The target is a bacterial DUF3224 domain-containing protein.

Target sequence: MATGKQVGEFSLKATSITLTPGPGGSVLVQGNFEGTSAAFGAILRTATFVSVGAKSGTFSVCAAAYLENGDTLTGNGQGTFESIGRHKWRLQELIDISDGRTFAVEGEIDLAARSWTGKIFERN

Starting minibinder: LLYPFDKRSIEVIAMTAGVSVEEVIAALDDPEKLKEAELPGYPFYVEIAGKIFYFNKDLRLYGADRA

Backbone model:
Amino acid sequence: MATGKQVGEFSLKATSITLTPGPGGSVLVQGNFEGTSAAFGAILRTATFVSVGAKSGTFSVCAAAYLENGDTLTGNGQGTFESIGRHKWRLQELIDISDGRTFAVEGEIDLAARSWTGKIFERN
Amino acid sequence: LLYPFDKRSIEVIAMTAGVSVEEVIAALDDPEKLKEAELPGYPFYVEIAGKIFYFNKDLRLYGADRA
Repeated sequence: MATGKQVGEFSLKATSITLTPGPGGSVLVQGNFEGTSAAFGAILRTATFVSVGAKSGTFSVCAAAYLENGDTLTGNGQGTFESIGRHKWRLQELIDISDGRTFAVEGEIDLAARSWTGKIFERN
Repeated sequence: LLYPFDKRSIEVIAMTAGVSVEEVIAALDDPEKLKEAELPGYPFYVEIAGKIFYFNKDLRLYGADRA
């Protein structure tokens, strides 16, 4: 759920994926993603996804943005994901940025494309 | 709150479930709604707006599912 003005978007590709055993027979999935945003420059994200049951779960993310003007921002986010079918997931995230802002992020992961696309919204 | 649940976790639940932060806090503060989880590694869960949210031993959101 986005509540503020859209301030950016991003398009990322997975560069590596690691699976490790998790609690209760679950599988922890950690993915590294890289790509771009017109508003935030080059973007790197590392995310850890935890599924409970077959179709949904939570994730955490550590992110960096390397802006065209030479500035660097970092962020730490948390969110939920939910299957929307055929190995695609909708994600909702809150991310705290190193400059003190918090953004809401709405995204989609498509496994076949190894893509994570998203829209970034203000939260004040 | 009955337990010191992580503040950001509460905000993420509110966003995900489409309810206010106050509604999430009320559910977590209600001993009839805050349940012991049957899943290994998750001491508590709560159901809000047709979704289930699981917490780890540090009282941070660690899992989510449809009810």

All structures and binding effects described here are computed predictions, not measurements.

The first mutant is T16->I/D65->M/R66->K. The binder's helical T16 hydrogen-bonds to target T80, while D65 and R66, in its third strand, form a hydrogen bond with target S56 and a salt bridge with target E82, respectively. There is reason to expect that these swaps make binding far weaker. No reliable bound arrangement emerges, perhaps because polar contacts are disturbed on both helix and strand. The starting design remains the parent sequence, the best so far and the basis for further swaps.

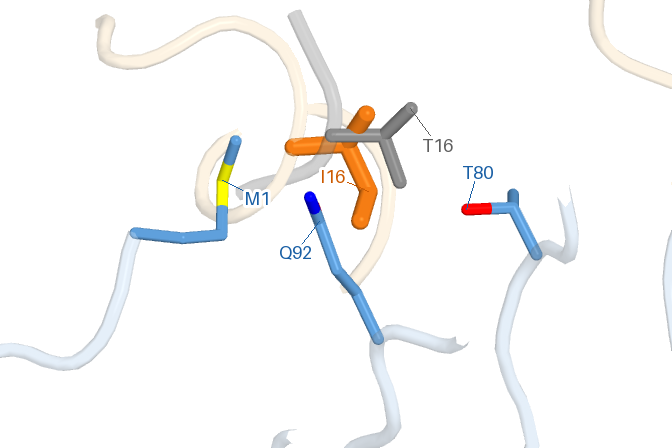
T16->I near target T80 and Q92, with the old side chain gray, the new one orange and target residues blue. Throughout, dashed lines are the polar contacts of just the one model drawn; a bond that most other predictions lack is treated as absent in the text.

In V12->L/T16->F/D65->E, the binder's V12, which rests against target Q78, G79 and L94, changes along with the partners of target T80 and S56. This mutant is predicted to bind far more weakly than the parent sequence. Again the model cannot place the binder with confidence. Larger side chains may crowd the helix face, and phenylalanine lacks threonine's hydroxyl.

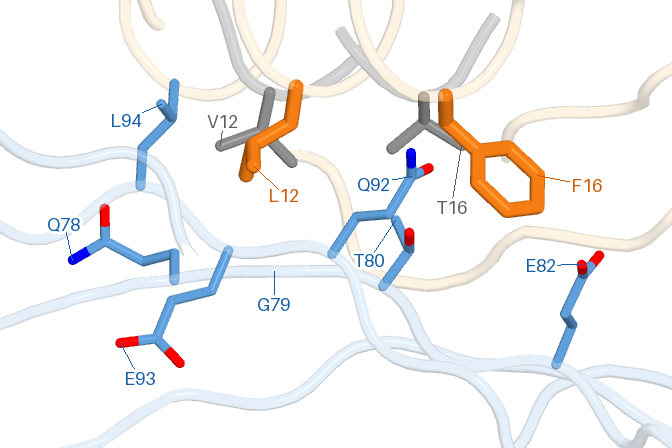
V12->L and T16->F near target Q78, G79, T80 and L94.

P43->K replaces a proline in the binder's first strand that has no lasting target contact. Judged against the parent sequence, it confers improved predicted binding and is carried forward. The lysine makes no lasting contact either, but neighboring Y42 reaches target P23, and the backbone hydrogen bond to target T58 passes from binder Y62 to G63. Removing proline may let the binder's sheet settle differently.

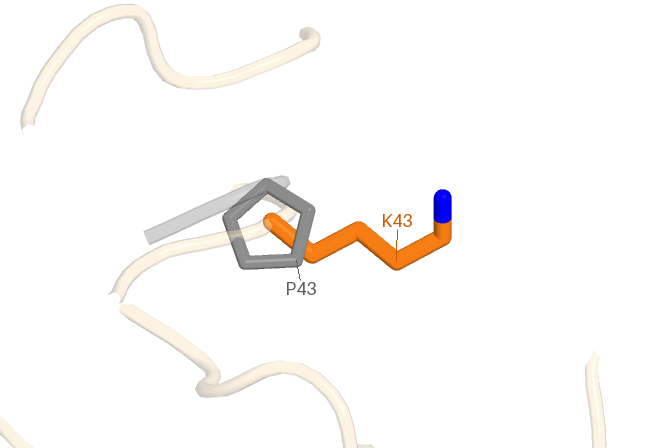
P43->K, with no target residue close enough to draw.

K51->Y/A64->L/R66->K alters the binder's second and third strands. K51 pairs with target E82, A64 touches target G57, and R66 at this stage hydrogen-bonds to the backbone of target S83. The swaps are predicted to yield a better binder, which becomes the parent sequence. Y51 hydrogen-bonds to E82, and K66 only grazes the target. L64 makes a backbone hydrogen bond to target S56 and spreads over S56, G57 and T80, plausibly covering surface that alanine leaves exposed, though its share of the gain is not isolated.

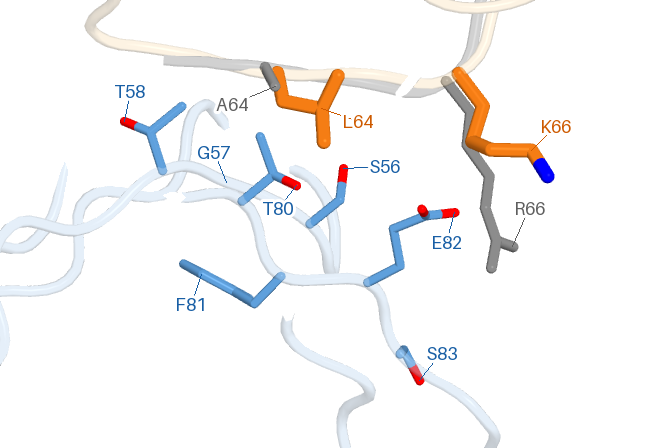
A64->L and R66->K near target S56, G57, T80, E82 and S83.

The binder is next altered by L61->I/L64->E/K66->V, affecting a loop leucine against target T58, the newly added leucine and the lightly engaged lysine. Its modelled grip is greatly loosened. The binder shifts position: I61 holds T58, but E64 finds no lasting partner, and contacts with target V50, V52 and E82 are lost. A carboxylate probably suits leucine's site poorly, being costly to bury and close to the target's acidic E82.

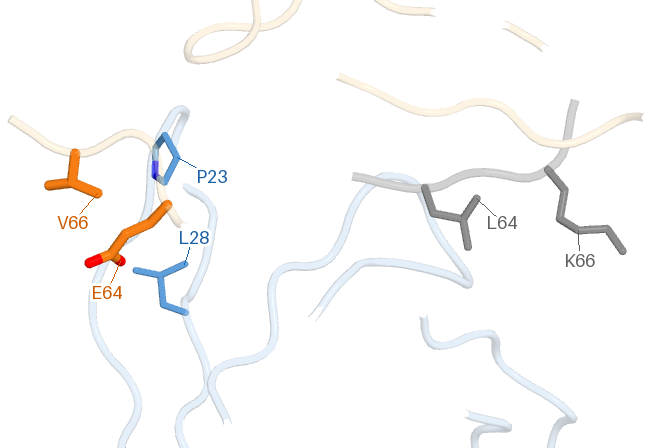
L64->E and K66->V near target P23 and L28, with the old binder laid onto the new pose.

V12->N/G41->K/L61->N changes the binder's valine against target L94, a loop glycine skimming target P23, and the leucine on target T58. There is reason to expect much weaker binding. N12 hydrogen-bonds to the backbone of target Q78, K41 only brushes target V50, and N61 disengages. The new hydrogen bond may be poor compensation for putting polar amides in place of nonpolar side chains.

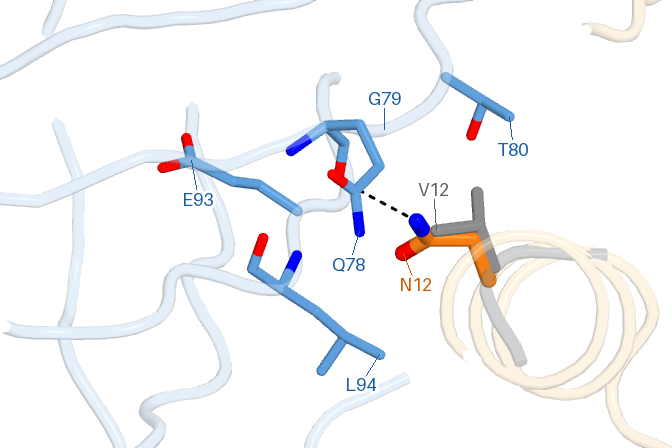
V12->N near target Q78, G79 and L94.

R8->Y/G63->A replaces the binder's helical arginine, which lies along target Q78 and L94 and pairs with D96, and the glycine whose backbone bonds to target T58. The predicted association is far weaker than in the parent sequence. Y8 hydrogen-bonds to the target backbone from L94 to D96 but cannot form a salt bridge, and the T58 bond returns to binder Y62. The lost charge pair is a plausible cause, although the alanine may contribute.

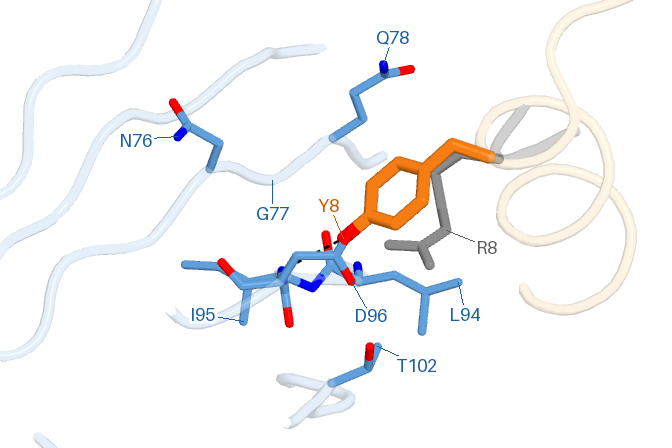
R8->Y near target Q78, L94, I95 and D96.

D6->H/V12->I/P40->M involves a binder aspartate at the fringe of target Q78, the helical valine, and a loop proline against target G24. Judged against the parent sequence, it confers diminished predicted binding. H6 stays peripheral, I12 keeps valine's partners, M40 only skims G24, and the T58 bond again moves to binder Y62. Looser loop contact could matter, but these small differences do not clearly explain the result.

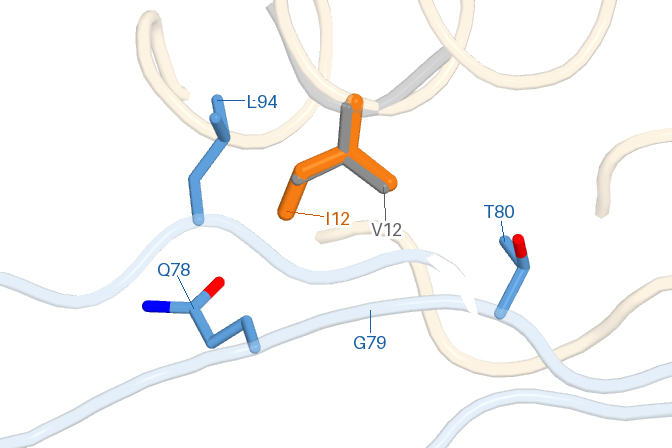
V12->I near target Q78, G79, T80 and L94.

A49->K changes a binder loop residue with no lasting target contact. It is predicted to leave binding essentially unchanged, and the parent sequence stays. The lysine also finds no partner, presumably remaining in solvent.

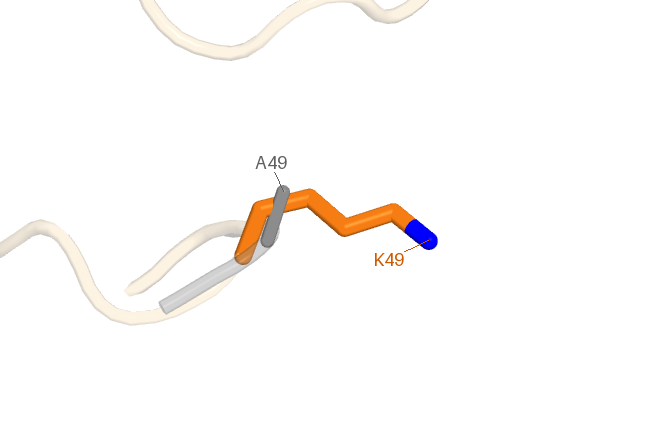
A49->K, with no target residue near enough to show.

M15->L/P40->M/Y62->F alters the binder's helical methionine across target Q92, E93 and L94, the proline at target G24, and the tyrosine against target P23 and V50. The computed grip is loosened. L15 loses E93 while reaching target M1, M40 makes a backbone hydrogen bond with G24, and F62 keeps tyrosine's partners. Binder G63 loses its bond to target T58. Branched leucine may follow the target's strand less well than flexible methionine, though any of the swaps could be responsible.

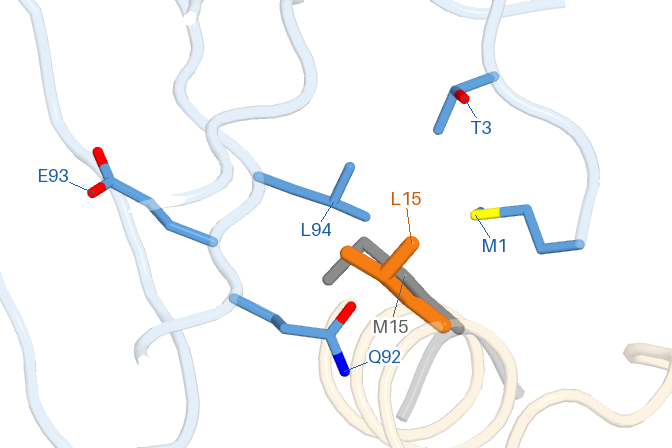
M15->L near target M1, Q92, E93 and L94.

D65->I replaces a binder aspartate that now only brushes target V52 and S56. There is reason to expect binding that is neither stronger nor weaker, so the swap is not kept. Isoleucine settles against V52, but this contact apparently adds little.

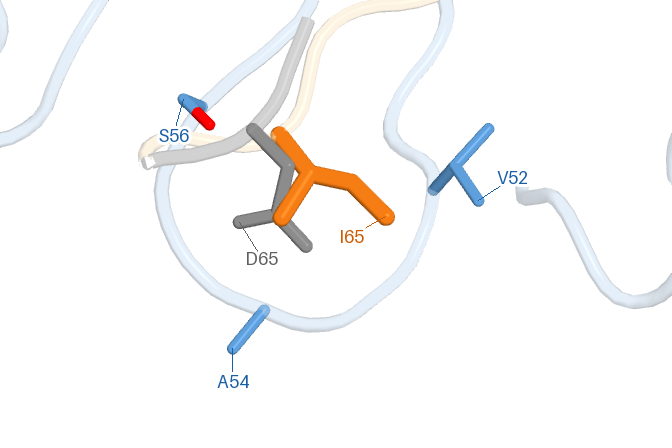
D65->I near target V52, A54 and S56.

E11->V/L39->F/G63->A changes the binder's helical glutamate paired with target R123, a loop leucine grazing target V52, and the glycine at target T58. In this mutant, predicted binding is far weaker than in the parent sequence. V11 touches target L94 and F39 reaches target G24, while binder V12 loses L94 and M15 loses target Q92. Removing the salt bridge may unseat the helix, but G63->A, also present in an earlier setback, remains a suspect.

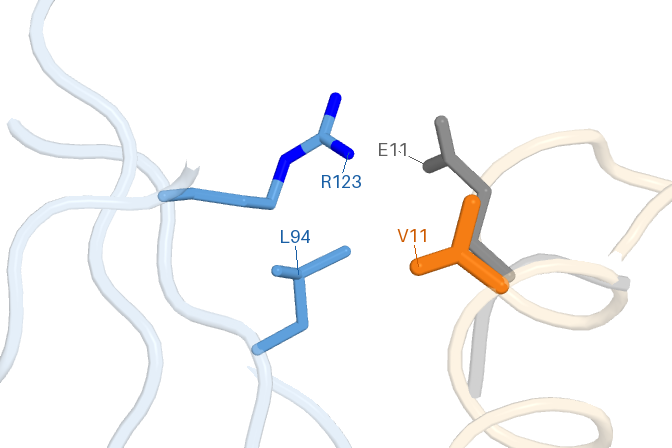
E11->V near target L94 and R123.

G63->M changes only the binder glycine bonded to target T58. Judged against the parent sequence, it confers no appreciable change in predicted binding and is not adopted. Methionine lies against target S51 and V52, binder Y42 loses V52, and Y62 takes over the T58 bond. Gains and losses seem to cancel. Glycine is therefore not indispensable, and bulk here cannot by itself explain the mutants containing alanine.

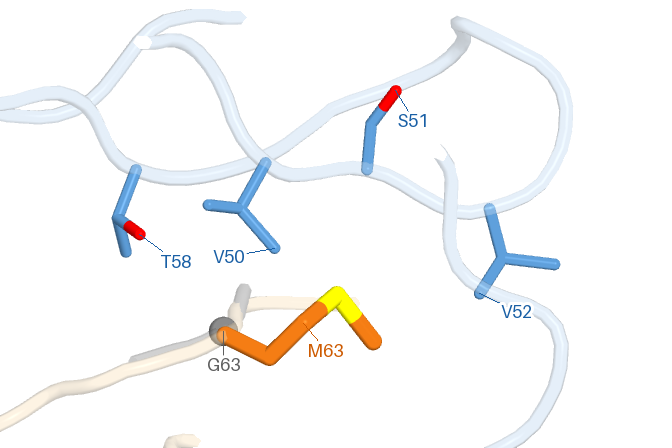
G63->M near target V50, S51, V52 and T58.

E36->R/Y51->K reverses a charge in a binder loop without lasting target contact and restores lysine in place of the tyrosine bonded to target E82. The pair is predicted to make a better binder and becomes the parent sequence. K51 regains its salt bridge, L64 now touches E82 as well, and R36 stays unengaged. Charge pairing probably suits E82 better than tyrosine's hydrogen bond, although an indirect benefit from R36 is possible.

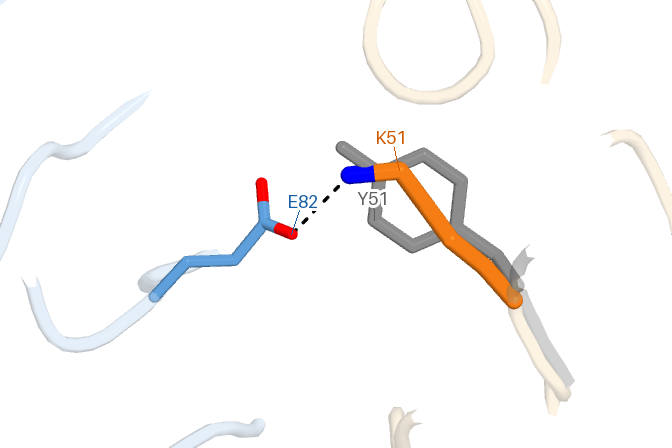
Y51->K beside target E82.

The binder is then altered by D65->T, at the margin of target V52, G53 and S56. Its predicted grip stays about as it was, and the parent sequence is retained. Like isoleucine, threonine rests on V52, suggesting that this position is fairly indifferent to charge and polarity.

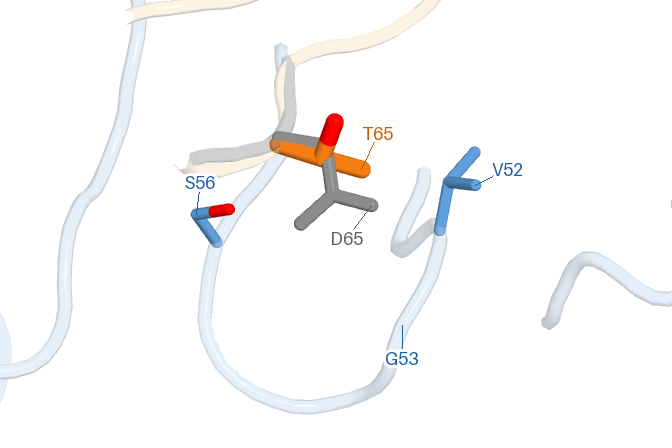
D65->T near target V52, G53 and S56.

R8->S/E11->K/L64->F replaces the binder's partners for target D96 and R123, along with the leucine spanning target S56, G57, T80 and E82. There is reason to expect weaker binding. S8 hydrogen-bonds to target Q78, K11 faces the like-charged R123, and F64 reaches target F81 and gains a backbone bond with G57. The helix loses its salt bridges and binder K51 loses E82, which probably outweighs these additions.

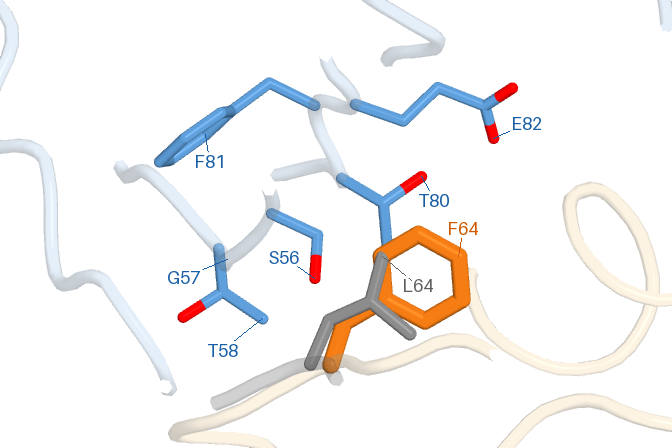
L64->F near target S56, G57, T80, F81 and E82.

M15->K/P40->H/D65->W changes the binder's methionine over target Q92, E93 and L94, the proline against target G24, and the marginal aspartate. The predicted association is weaker than in the parent sequence. K15 hydrogen-bonds to Q92 and pairs with target E106 but leaves L94. H40 keeps proline's backbone bond to G24 without its close fit, and W65 lies on target V52. Lost nonpolar contact may cost more than the new salt bridge returns.

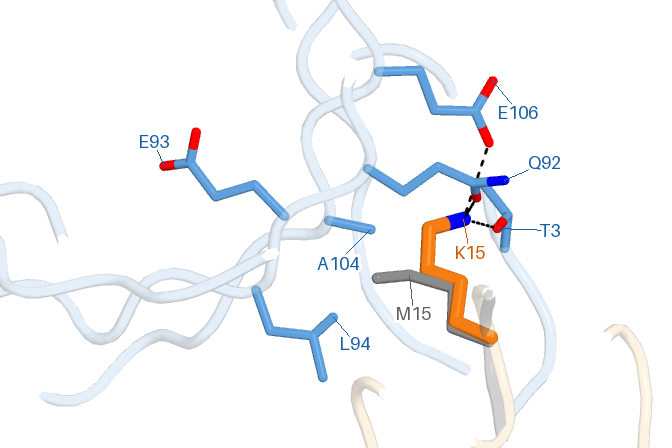
M15->K near target Q92, L94, A104 and E106.

The best design overall carries E36->R/P43->K/A64->L/R66->K relative to the start. It is predicted to bind far better than the starting design, with a confidently modelled interface.

Final sequence: LLYPFDKRSIEVIAMTAGVSVEEVIAALDDPEKLKRAELPGYKFYVEIAGKIFYFNKDLRLYGLDKA

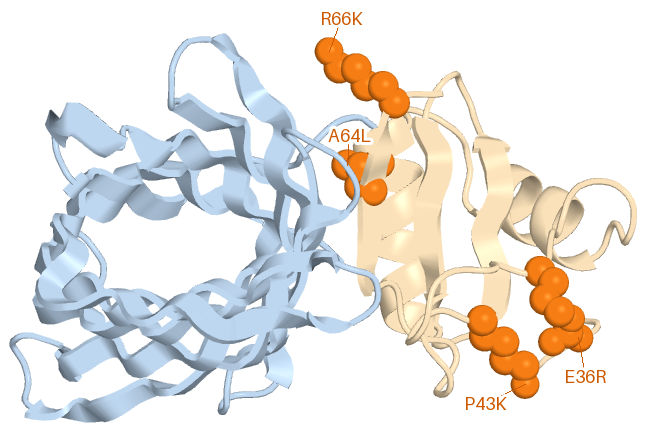
The whole final complex, with the target pale blue, the binder pale orange and side chains that differ from the start as orange spheres.

For this target, the predictions favor a helix with a nonpolar center and polar flanks. Binder V12 and M15 cover target L94, R8 and E11 pair with target D96 and R123, and the hydroxyls of S9 and T16 bond to target Q78 and T80. Alongside it, they favor a strand whose backbone bonds to target T58 and S56, with leucine at binder position 64 and a positive K51 facing target E82. Binder P40 fits against target G24, aromatic Y42, Y54 and Y62 cover target V52 and V50, and L61 rests on T58.

Binder positions 49 and 65 appear tolerant, and position 43 does better with lysine than proline. The predictions discourage removing the helix's salt bridges or its T16 hydroxyl, putting polar side chains at positions 12, 15 or 61, replacing P40, and placing an acid at 64. These cautions come from combined swaps, so each is less certain on its own.